User: The target is a plant DnaJ homologue subfamily C GRV2/DNAJC13 N-terminal domain-containing protein, possibly a single domain of it: VVKHSWRGRYRRILCIAASGVVTLDPTTLAVTNSYDFAADFDRAAPDPNGAAEFSLSVRSDGKGKFKAMRFSSPLRAGILTELHRLRPVHPVVEFPVLHLRRRTQEWAPFKIKVTSLGIELLEVHSGNLRWCLDFRDMDSPAILLLGDNYGRRSAEGGGFVLCPLYGRKSKAFMAASGSTNTLIISSLTKTAKSAIGLSLSIDNSQSMTAADFIARRG

The starting design is a 70-residue minibinder: NRRRRRRRRRLREIRKLRKRLKKYAKDQGIDDLRLKEKYLDDGSAIVFKTADGDVFFYQFEDDDDDEEEE

Backbone model:
Amino acid sequence: VVKHSWRGRYRRILCIAASGVVTLDPTTLAVTNSYDFAADFDRAAPDPNGAAEFSLSVRSDGKGKFKAMRFSSPLRAGILTELHRLRPVHPVVEFPVLHLRRRTQEWAPFKIKVTSLGIELLEVHSGNLRWCLDFRDMDSPAILLLGDNYGRRSAEGGGFVLCPLYGRKSKAFMAASGSTNTLIISSLTKTAKSAIGLSLSIDNSQSMTAADFIARRG
Amino acid sequence: NRRRRRRRRRLREIRKLRKRLKKYAKDQGIDDLRLKEKYLDDGSAIVFKTADGDVFFYQFEDDDDDEEEE
């Protein structure tokens, strides 16, 4: 990462461990700063105005006021994901959904949980995790809109598709109403942006039905 | 070209960094250090992950647009 201070810009190795965050000199590996999660760490957040910039609100030795330490990295989304895995940020929201099973072509009831890391698909009764996708592992486009029965695109009418990277299969979902579909999509895009600084792309240029989705191999 | 030389320079830098981080990990009592290249967007940074789940984020220096050394 690059650390930004009034004195200048410094390269640092950022180490995220269970107990806290350590920055190292990239040449000597000397510890330049150390922040215990329990005593020295308040929050991590993306800069709303910068594409690669983020801040850590931290202090030294459990004393004094928290101060913003500013950094930049092309790996910002990954850094904030790993930090939020250890120090979750809110809100976490759940929505009832139908998930389209490709094999049977049936819509089955599940819950989508939107977290600061991404999406979790939960069984309705047990709450058992059936599938998950981190925002940082989503493709471009990250979200496809399903059309209505007449092939018209509508976030409100047809549902949506979540598109993973790395050859993972996409999954189609539909809420009970178009307004709930829109609310889920908004929750995903707003959460990804506010938690890890990632702008999820939505492709609403295609008129894809559930049948079109089933016909696709991916 | 320029892209090939840049890649070779970065590979040498990765090897040096990996050796130093292995020494650091031994000094801290960490047994393994794994390189996870799938965290590289454009090759400007790398991620190392240990067996204990510690994650190290290293960023290369900016590209040099200076003359080729041919």
């Amino acid at each position: 990462v690059v650390k930004h201070s009034w004195r200048g810009r410094y390269r640092r190795i950022l180490c995220i461990a269970a107990s806290g965050v350590v920055t190292l000199d990239p040449t000597t590996l000397a510890v330049t700063n150390s922040y215990d999660f329990a005593a020295d760490f308040d929050r991590a957040a993306p800069d709303p105005n910068g594409a690669a910039e983020f801040s850590l609100s931290v202090r030294s030795d459990g004393k004094g006021k928290f101060k913003a330490m500013r950094f930049s990295s092309p790996l910002r989304a990954g850094i904030l994901t790993e930090l939020h895995r250890l120090r979750p940020v809110h809100p976490v929201v759940e929505f009832p959904v139908l998930h389209l099973r490709r094999r049977t072509q049936e819509w089955a009831p599940f819950k989508i949980k939107v977290t600061s890391l991404g999406i979790e698909l939960l069984e309705v009764h047990s709450g058992n995790l059936r599938w998950c996708l981190d925002f940082r592992d989503m493709d471009s486009p990250a979200i496809l809109l399903l059309g209505d029965n007449y092939g018209r695109r509508s976030a409100e009418g047809g549902g949506f598709v979540l598109c993973p990277l790395y050859g993972r299969k996409s999954k189609a979902f539909m809420a009970a109403s178009g307004s709930t579909n829109t609310l889920i999509i908004s929750s995903l895009t707003k959460t990804a942006k506010s938690a890890i600084g990632l702008s999820l792309s939505i492709d609403n240029s295609q008129s894809m039905t559930a049948a079109d989705f089933i016909a696709r191999r991916g | 070209n320029r892209r090939r030389r840049r890649r070779r320079r970065r590979l040498r830098e990765i090897r040096k960094l990996r050796k130093r981080l292995k020494k650091y990990a031994k000094d801290q009592g960490i047994d393994d250090l794994r390189l996870k290249e799938k965290y590289l967007d454009d090759g400007s940074a790398i991620v190392f992950k240990t067996a204990d789940g510690d994650v190290f984020f290293y960023q290369f220096e900016d590209d040099d647009d200076d003359e080729e050394e041919e």

Where do they meet?

Reply: All structures and outcomes here are computed predictions, assessed at the interface rather than measured. The binder's third strand pairs with the target's backbone at Leu14 and Ile16, while its first helix lies against the target loop around Leu29. Its second strand covers target Leu75. Residues below are the binder's unless marked as the target's.

User: What happens with L17V, L21K, F60I and E61Q?

Reply: Originally, Leu21 in the helix rests on target Leu29, and Glu61, in the loop after the third strand, forms a salt bridge with target Arg11. Leu17 and Phe60 make only glancing contact. The variant is a poorer predicted binder, so the starting design remains the incumbent, the best so far, on which each variant is built. No reliable pose emerges, perhaps partly because lysine suits a leucine neighbor poorly.

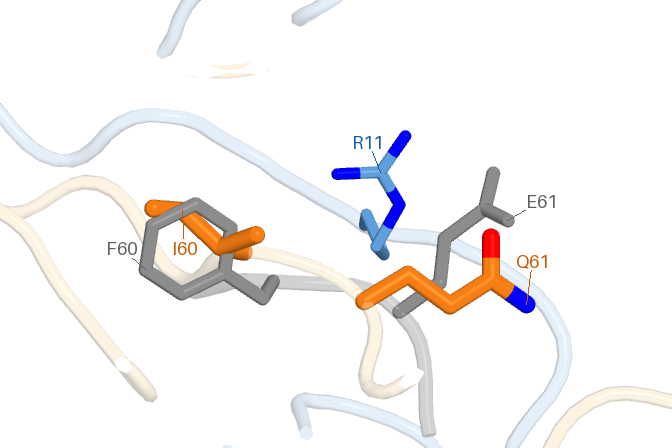
E61Q and F60I near target Arg11, with old side chains gray, new ones orange and target residues blue. These views use one predicted model apiece and draw its polar contacts as dashes; the text goes by what most predictions agree on, which may be fewer bonds.

User: And Y58L with E61I?

Reply: Tyr58, on the third strand, hydrogen-bonds to target Arg11, Glu61's partner, and touches target Ile13. Predicted affinity falls, and the incumbent stays. The binder cannot be placed confidently, though leucine's inability to make tyrosine's hydrogen bond may contribute.

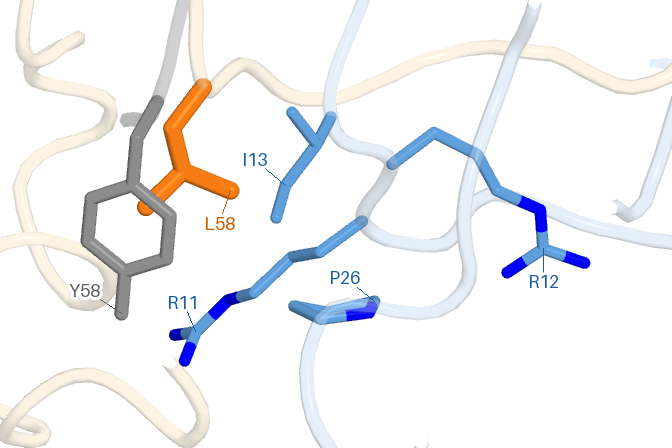
Y58L with target Arg11, Arg12, Ile13 and Pro26.

User: What about K38E and V55K?

Reply: Lys38, on the first strand, grazes target Tyr166, and Val55 pairs through its backbone with target Ile16. The combination is computed to be favorable and becomes the incumbent. Glu38 forms a salt bridge with target Arg136, while Lys55 keeps the pairing and adds a bridge to target Glu82. Complementary charges probably help, though neither substitution is tested alone.

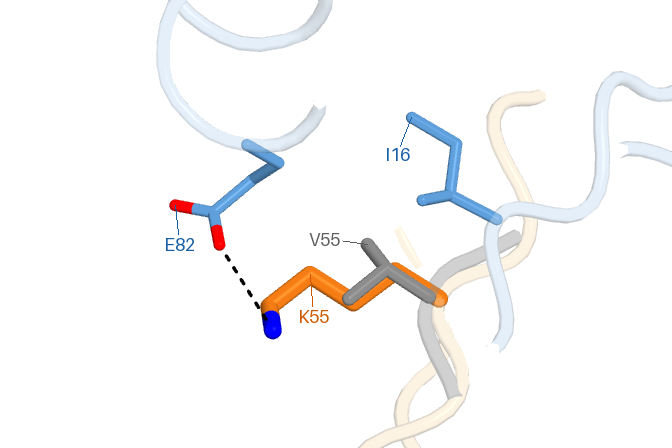
V55K with target Ile16 and Glu82.

User: How do Y24W, T50S and D54T fare?

Reply: Tyr24, in the helix, lies against target Leu24, and Asp54 against target Ala17; Thr50 has no lasting contact. Predicted affinity rises sharply, and all three are carried forward. Trp24 spans target Leu24 and Leu29 and hydrogen-bonds to the latter's backbone, while contacts at 50 and 54 are unchanged. The indole's broad face and NH donor plausibly suit this patch, but the other substitutions may share the credit.

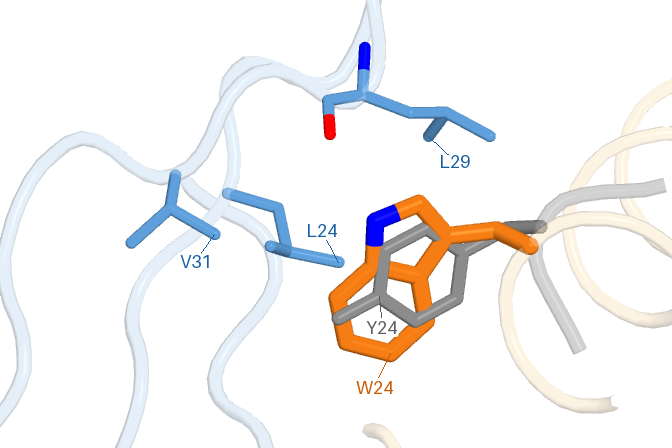
Y24W with target Leu24, Leu29 and Val31.

User: What of L11E, I14A, V47T and E61K?

Reply: Leu11 and Ile14 have no steady partners on the target, Val47 now only brushes target Leu75, and Glu61 still bridges to target Arg11. This variant is superior by the score and takes over as incumbent. Lys61 lies against that arginine without a salt bridge, so the bridge seems dispensable. Leu17 settles onto target Ile13 and Arg20 gains a hydrogen bond to target Pro26's backbone, although Lys49 approaches the similarly charged target Arg136. A better-seated helix may explain the gain.

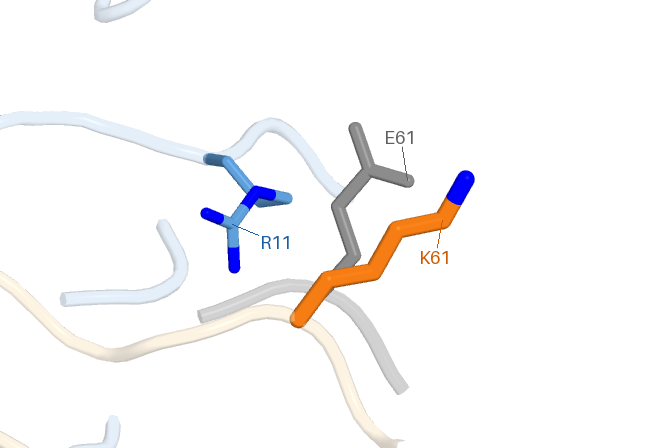
E61K beside target Arg11.

User: What do L21S, F57Y and Q59I do?

Reply: Leu21 covers target Leu29, and Gln59 meets target Arg11 and Pro74. Phe57, midway along the third strand, nestles among target Leu14, Ile16, Leu75, Gly78, Ile79 and Glu82. The result is a far poorer predicted binder and is dropped. It has no dependable pose; a hydroxyl in that largely nonpolar pocket and a smaller, polar residue at 21 are both possible costs.

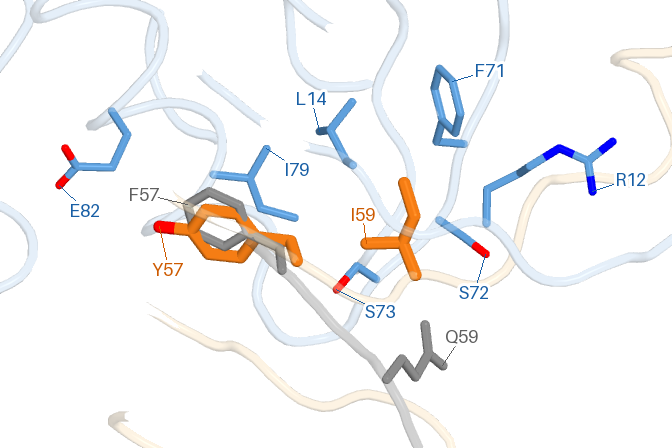
F57Y and Q59I with target residues including Arg12, Leu14, Ser73, Ile79 and Glu82.

User: And E13D, A45F, K49N and F60P?

Reply: On the second strand, Ala45 touches target Leu75 and Lys49 is near target Arg136. Phe60 skims target Arg11, and Glu13 has no stable contact. The set is computed to be strongly unfavorable and is not kept. Phe45 reaches target Ser73, Pro74 and Leu75, but Leu40 loses the latter two and Phe57 loses its packing against target Leu14. The added bulk may displace neighbors, and proline may distort the loop.

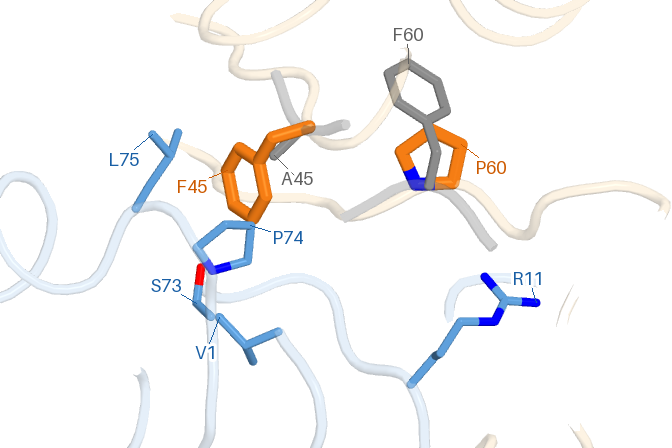
A45F and F60P with target Val1, Arg11, Ser73, Pro74 and Leu75.

User: What follows from L17E, A45D, F57Y and Q59N?

Reply: Leu17 leans on target Ile13 and Ala45 on target Leu75, while Phe57 fills its pocket and Gln59 meets target Arg11 and Pro74. The variant is far inferior by the score, leaving the incumbent in place. Its position on the target is uncertain, but placing carboxylates against nonpolar side chains is probably costly, since they would shed water without gaining a partner. Tyrosine at 57 is again a suspect.

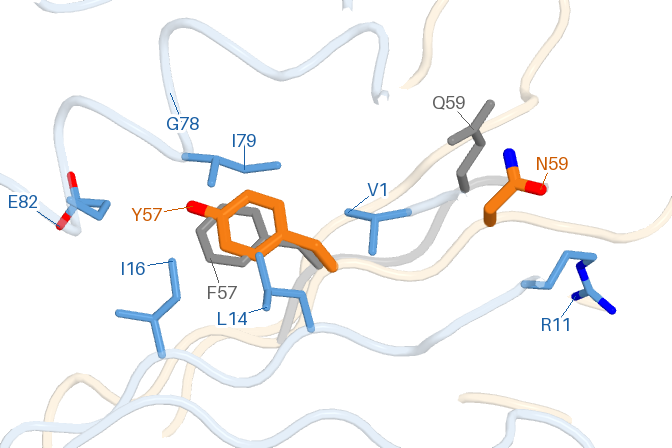
F57Y and Q59N with target residues including Arg11, Leu14, Ile16, Ile79 and Glu82.

User: How about K49P, F56L and K61R?

Reply: Phe56, on the third strand, sits over target Ile13 and Cys15, with Lys49 near target Arg136 and Lys61 on target Arg11. Predicted affinity falls steeply, and the incumbent holds. Leu56 keeps both partners, Pro49 has none, and Arg61 brings its charge close to target Arg11. Repulsion, proline within a strand and a smaller side chain at 56 could each contribute.

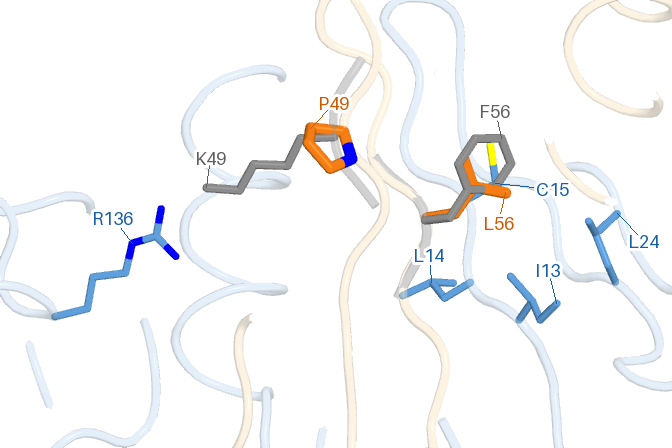
F56L and K49P with target Ile13, Leu14, Cys15, Leu24 and Arg136.

User: What comes of E13D and F60V?

Reply: Glu13 has no regular partner, and Phe60 hardly reaches target Arg11. By the score, the variant is greatly inferior to the incumbent. Neither new residue holds a contact, while packing is lost between Leu40 and target Leu75 and between Phe57 and target Leu14. Direct contacts do not explain so large a drop.

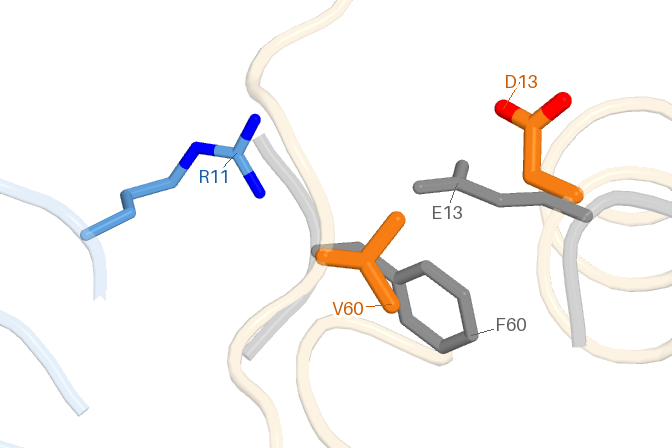
F60V and E13D with target Arg11.

User: And K49I with F56L?

Reply: Lys49 lies close to target Arg136, and Phe56 covers target Ile13 and Cys15. The pair is computed to be unfavorable and is set aside. Ile49 removes the meeting of positive charges and Leu56 retains both neighbors, but Trp24 loses its hydrogen bond to target Leu29. Leucine may cover this surface less fully than a flat ring, outweighing any relief from repulsion.

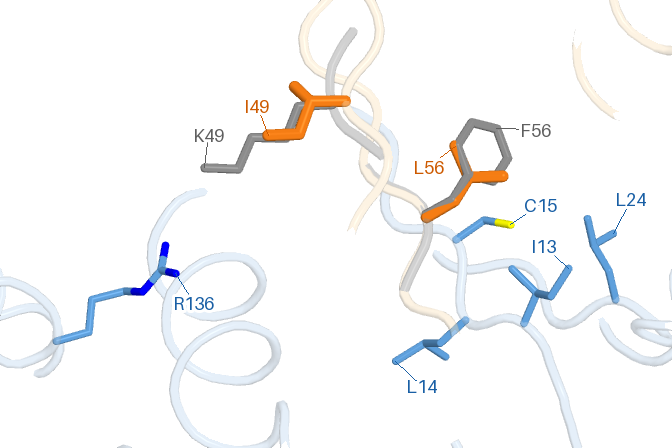
F56L and K49I with target Ile13, Leu14, Cys15, Leu24 and Arg136.

User: How do L21P, I46L and F56Y compare?

Reply: Leu21 contacts target Leu29, Ile46 just reaches target Leu75, and Phe56 rests on target Ile13 and Cys15. This is a much poorer predicted binder than the incumbent. Tyr56 keeps the same partners and Leu46 remains peripheral, but Pro21 loses hold of the target and Leu17 leaves target Ile13. Proline, which lacks a backbone NH, probably disrupts the helix.

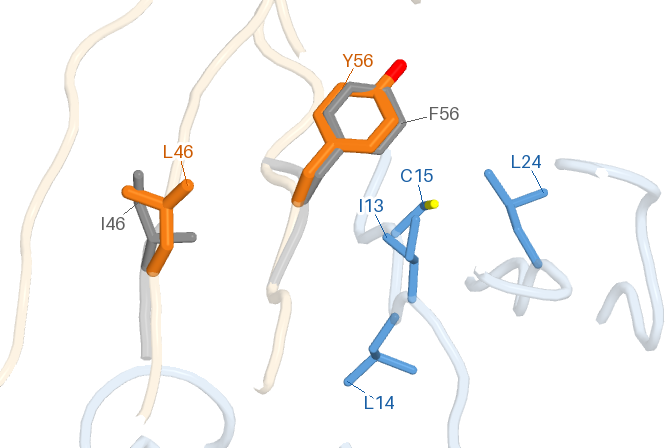
F56Y and I46L with target Ile13, Leu14, Cys15 and Leu24.

User: What happens with R20L, S44L and F60Y?

Reply: From the helix, Arg20 hydrogen-bonds to the backbone of target Pro26 and Thr27 and lies along target Leu29. Ser44 and Phe60 are loop residues with only slight contact. Predicted affinity falls a long way, so none is retained. Leu20 merely grazes the target loop, Trp24 loses its hydrogen bond, and Leu44 and Tyr60 add nothing firm. Losing arginine's donors may loosen the helix, though every variant that replaces Phe60 has also fared poorly.

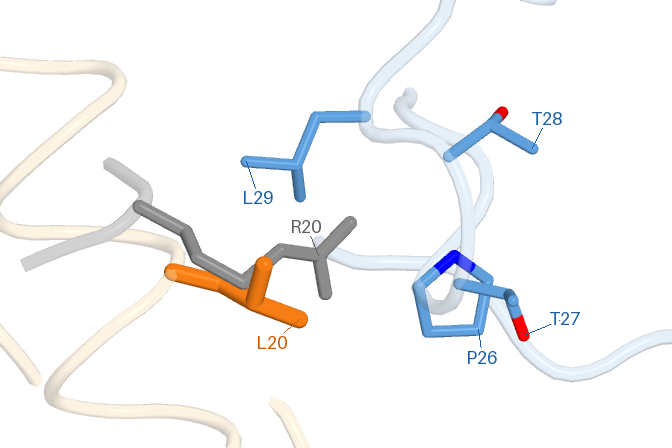
R20L with target Pro26, Thr27, Thr28 and Leu29.

User: What about L17Q, R20H, L40M and F56R?

Reply: Leu17 and Phe56 share target Ile13, with Phe56 also on target Cys15. Arg20 grips the target loop, and Leu40, in a binder loop, covers target Pro74 and Leu75. These substitutions are computed to be highly unfavorable and are discarded. No trustworthy pose is available, but polar and charged groups are likely a poor match for the greasy surface around target Ile13.

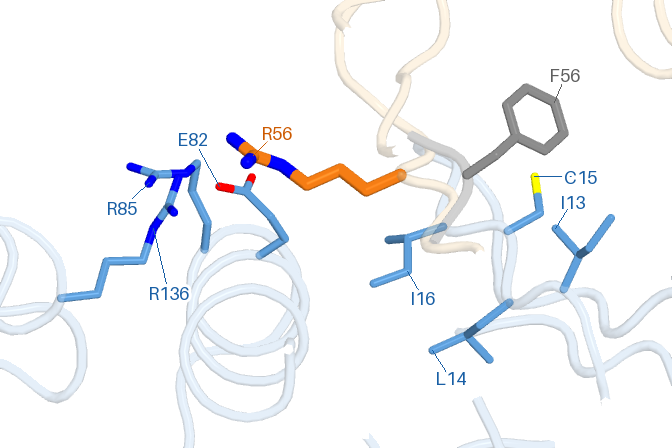
F56R, overlaid on the incumbent's pose, with target residues including Ile13, Cys15, Glu82, Arg85 and Arg136.

User: And F56L with D62I?

Reply: Phe56 lies across target Ile13 and Cys15, whereas Asp62, in the following loop, has no persistent contact. The score puts this variant far below the incumbent. Leu56 touches the same residues and Ile62 finds no partner, but Leu17 slips from target Ile13 and Arg20 loses its bond to target Pro26. Every variant with Leu56 has declined, suggesting that the ring matters, although this substitution never appears alone.

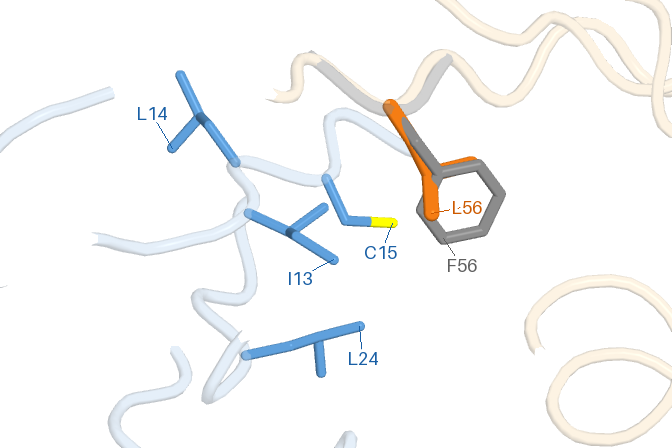
F56L with target Ile13, Leu14, Cys15 and Leu24.

User: What do D41W and F57I do?

Reply: Asp41, in a loop, skims target Tyr166, while Phe57 spans the pocket between the target's strand and helix. Predicted affinity falls, and the incumbent stands. Trp41 makes no steady contact. Ile57 keeps the backbone pairing and touches target Leu14, Ile16 and Ile79, but no longer Leu75, Gly78 or Glu82. The shorter, branched side chain seems to fill the pocket only partly.

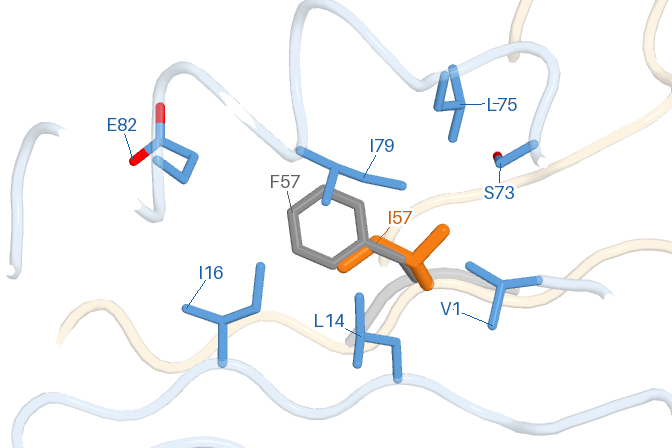
F57I with target residues including Leu14, Ile16, Leu75, Ile79 and Glu82.

User: How do L21M, A45I and I46T fare?

Reply: Leu21 sits on target Leu29, and Ala45 on target Leu75, which Ile46 only brushes. They make a far poorer predicted binder, which is dropped. Met21 keeps its partner and Ile45 adds target Pro74, but Thr46 has no contact, Leu40 loses target Pro74 and Leu17 loses target Ile13. As with phenylalanine, extra bulk at 45 may crowd out Leu40.

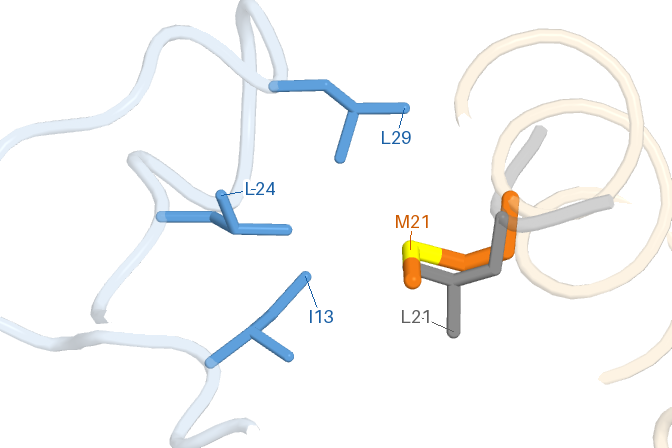
L21M with target Ile13, Leu24 and Leu29.

User: What of E37Y, I46A, T54E and K61E?

Reply: Thr54 lightly touches target Cys15, Ile16 and Ala17, Ile46 grazes target Leu75, and Lys61 rests on target Arg11. Glu37 has no lasting partner. The combination is computed to be very unfavorable and is not adopted. Glu54 meets target Ala17 and Glu61 restores the salt bridge to target Arg11, so the contacts do not account for the result. Shrinking Ile46 might weaken the binder's own fold.

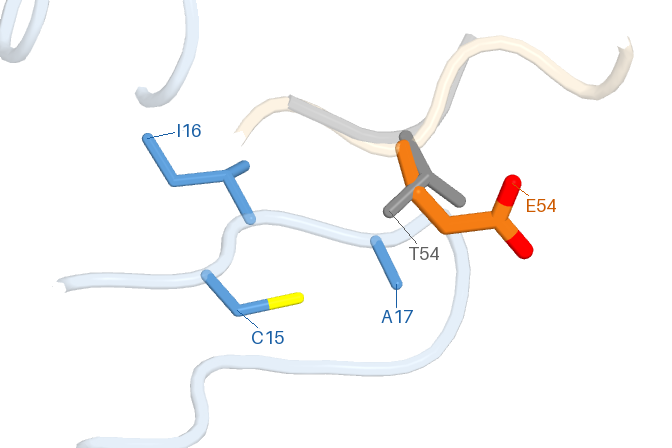
T54E with target Cys15, Ile16 and Ala17.

User: Which design comes out best overall?

Reply: It is the incumbent carrying L11E, I14A, Y24W, K38E, V47T, T50S, D54T, V55K and E61K, a far better predicted binder than the start, with a confidently modelled interface.

Its sequence is: NRRRRRRRRREREARKLRKRLKKWAKDQGIDDLRLKEEYLDDGSAITFKSADGTKFFYQFKDDDDDEEEE

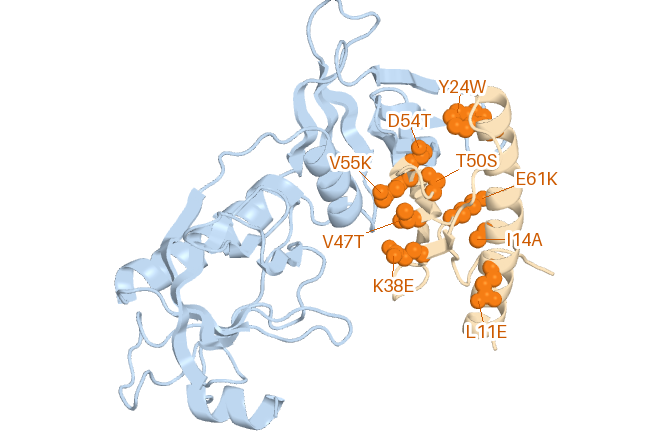
The whole final complex, with the target pale blue, the binder pale orange and side chains that differ from the start as orange spheres.

User: What does this target want from a binder?

Reply: The predictions favor a strand paired with target Leu14 and Ile16, with Phe57 filling the nonpolar pocket, Phe56 covering target Ile13 and Cys15, and Tyr58 and Gln59 engaging target Arg11. Lysine at 55 complements target Glu82. Glutamate at 38 arrives with it, though its salt bridge is not among the final contacts.

On the helix, they favor leucines at 17 and 21, with Arg20 and Trp24 offering both packing and hydrogen bonds to the target loop's backbone. Near target Leu75, they favor a small residue at 45 alongside Leu40.

They disfavor polar groups on the nonpolar patches, smaller side chains at 56 and 57, bulk at 45, proline in the helix or strands and, for unclear reasons, replacing Phe60. A salt bridge from 61 appears unnecessary. Because every variant combines substitutions, each of these preferences remains an inference.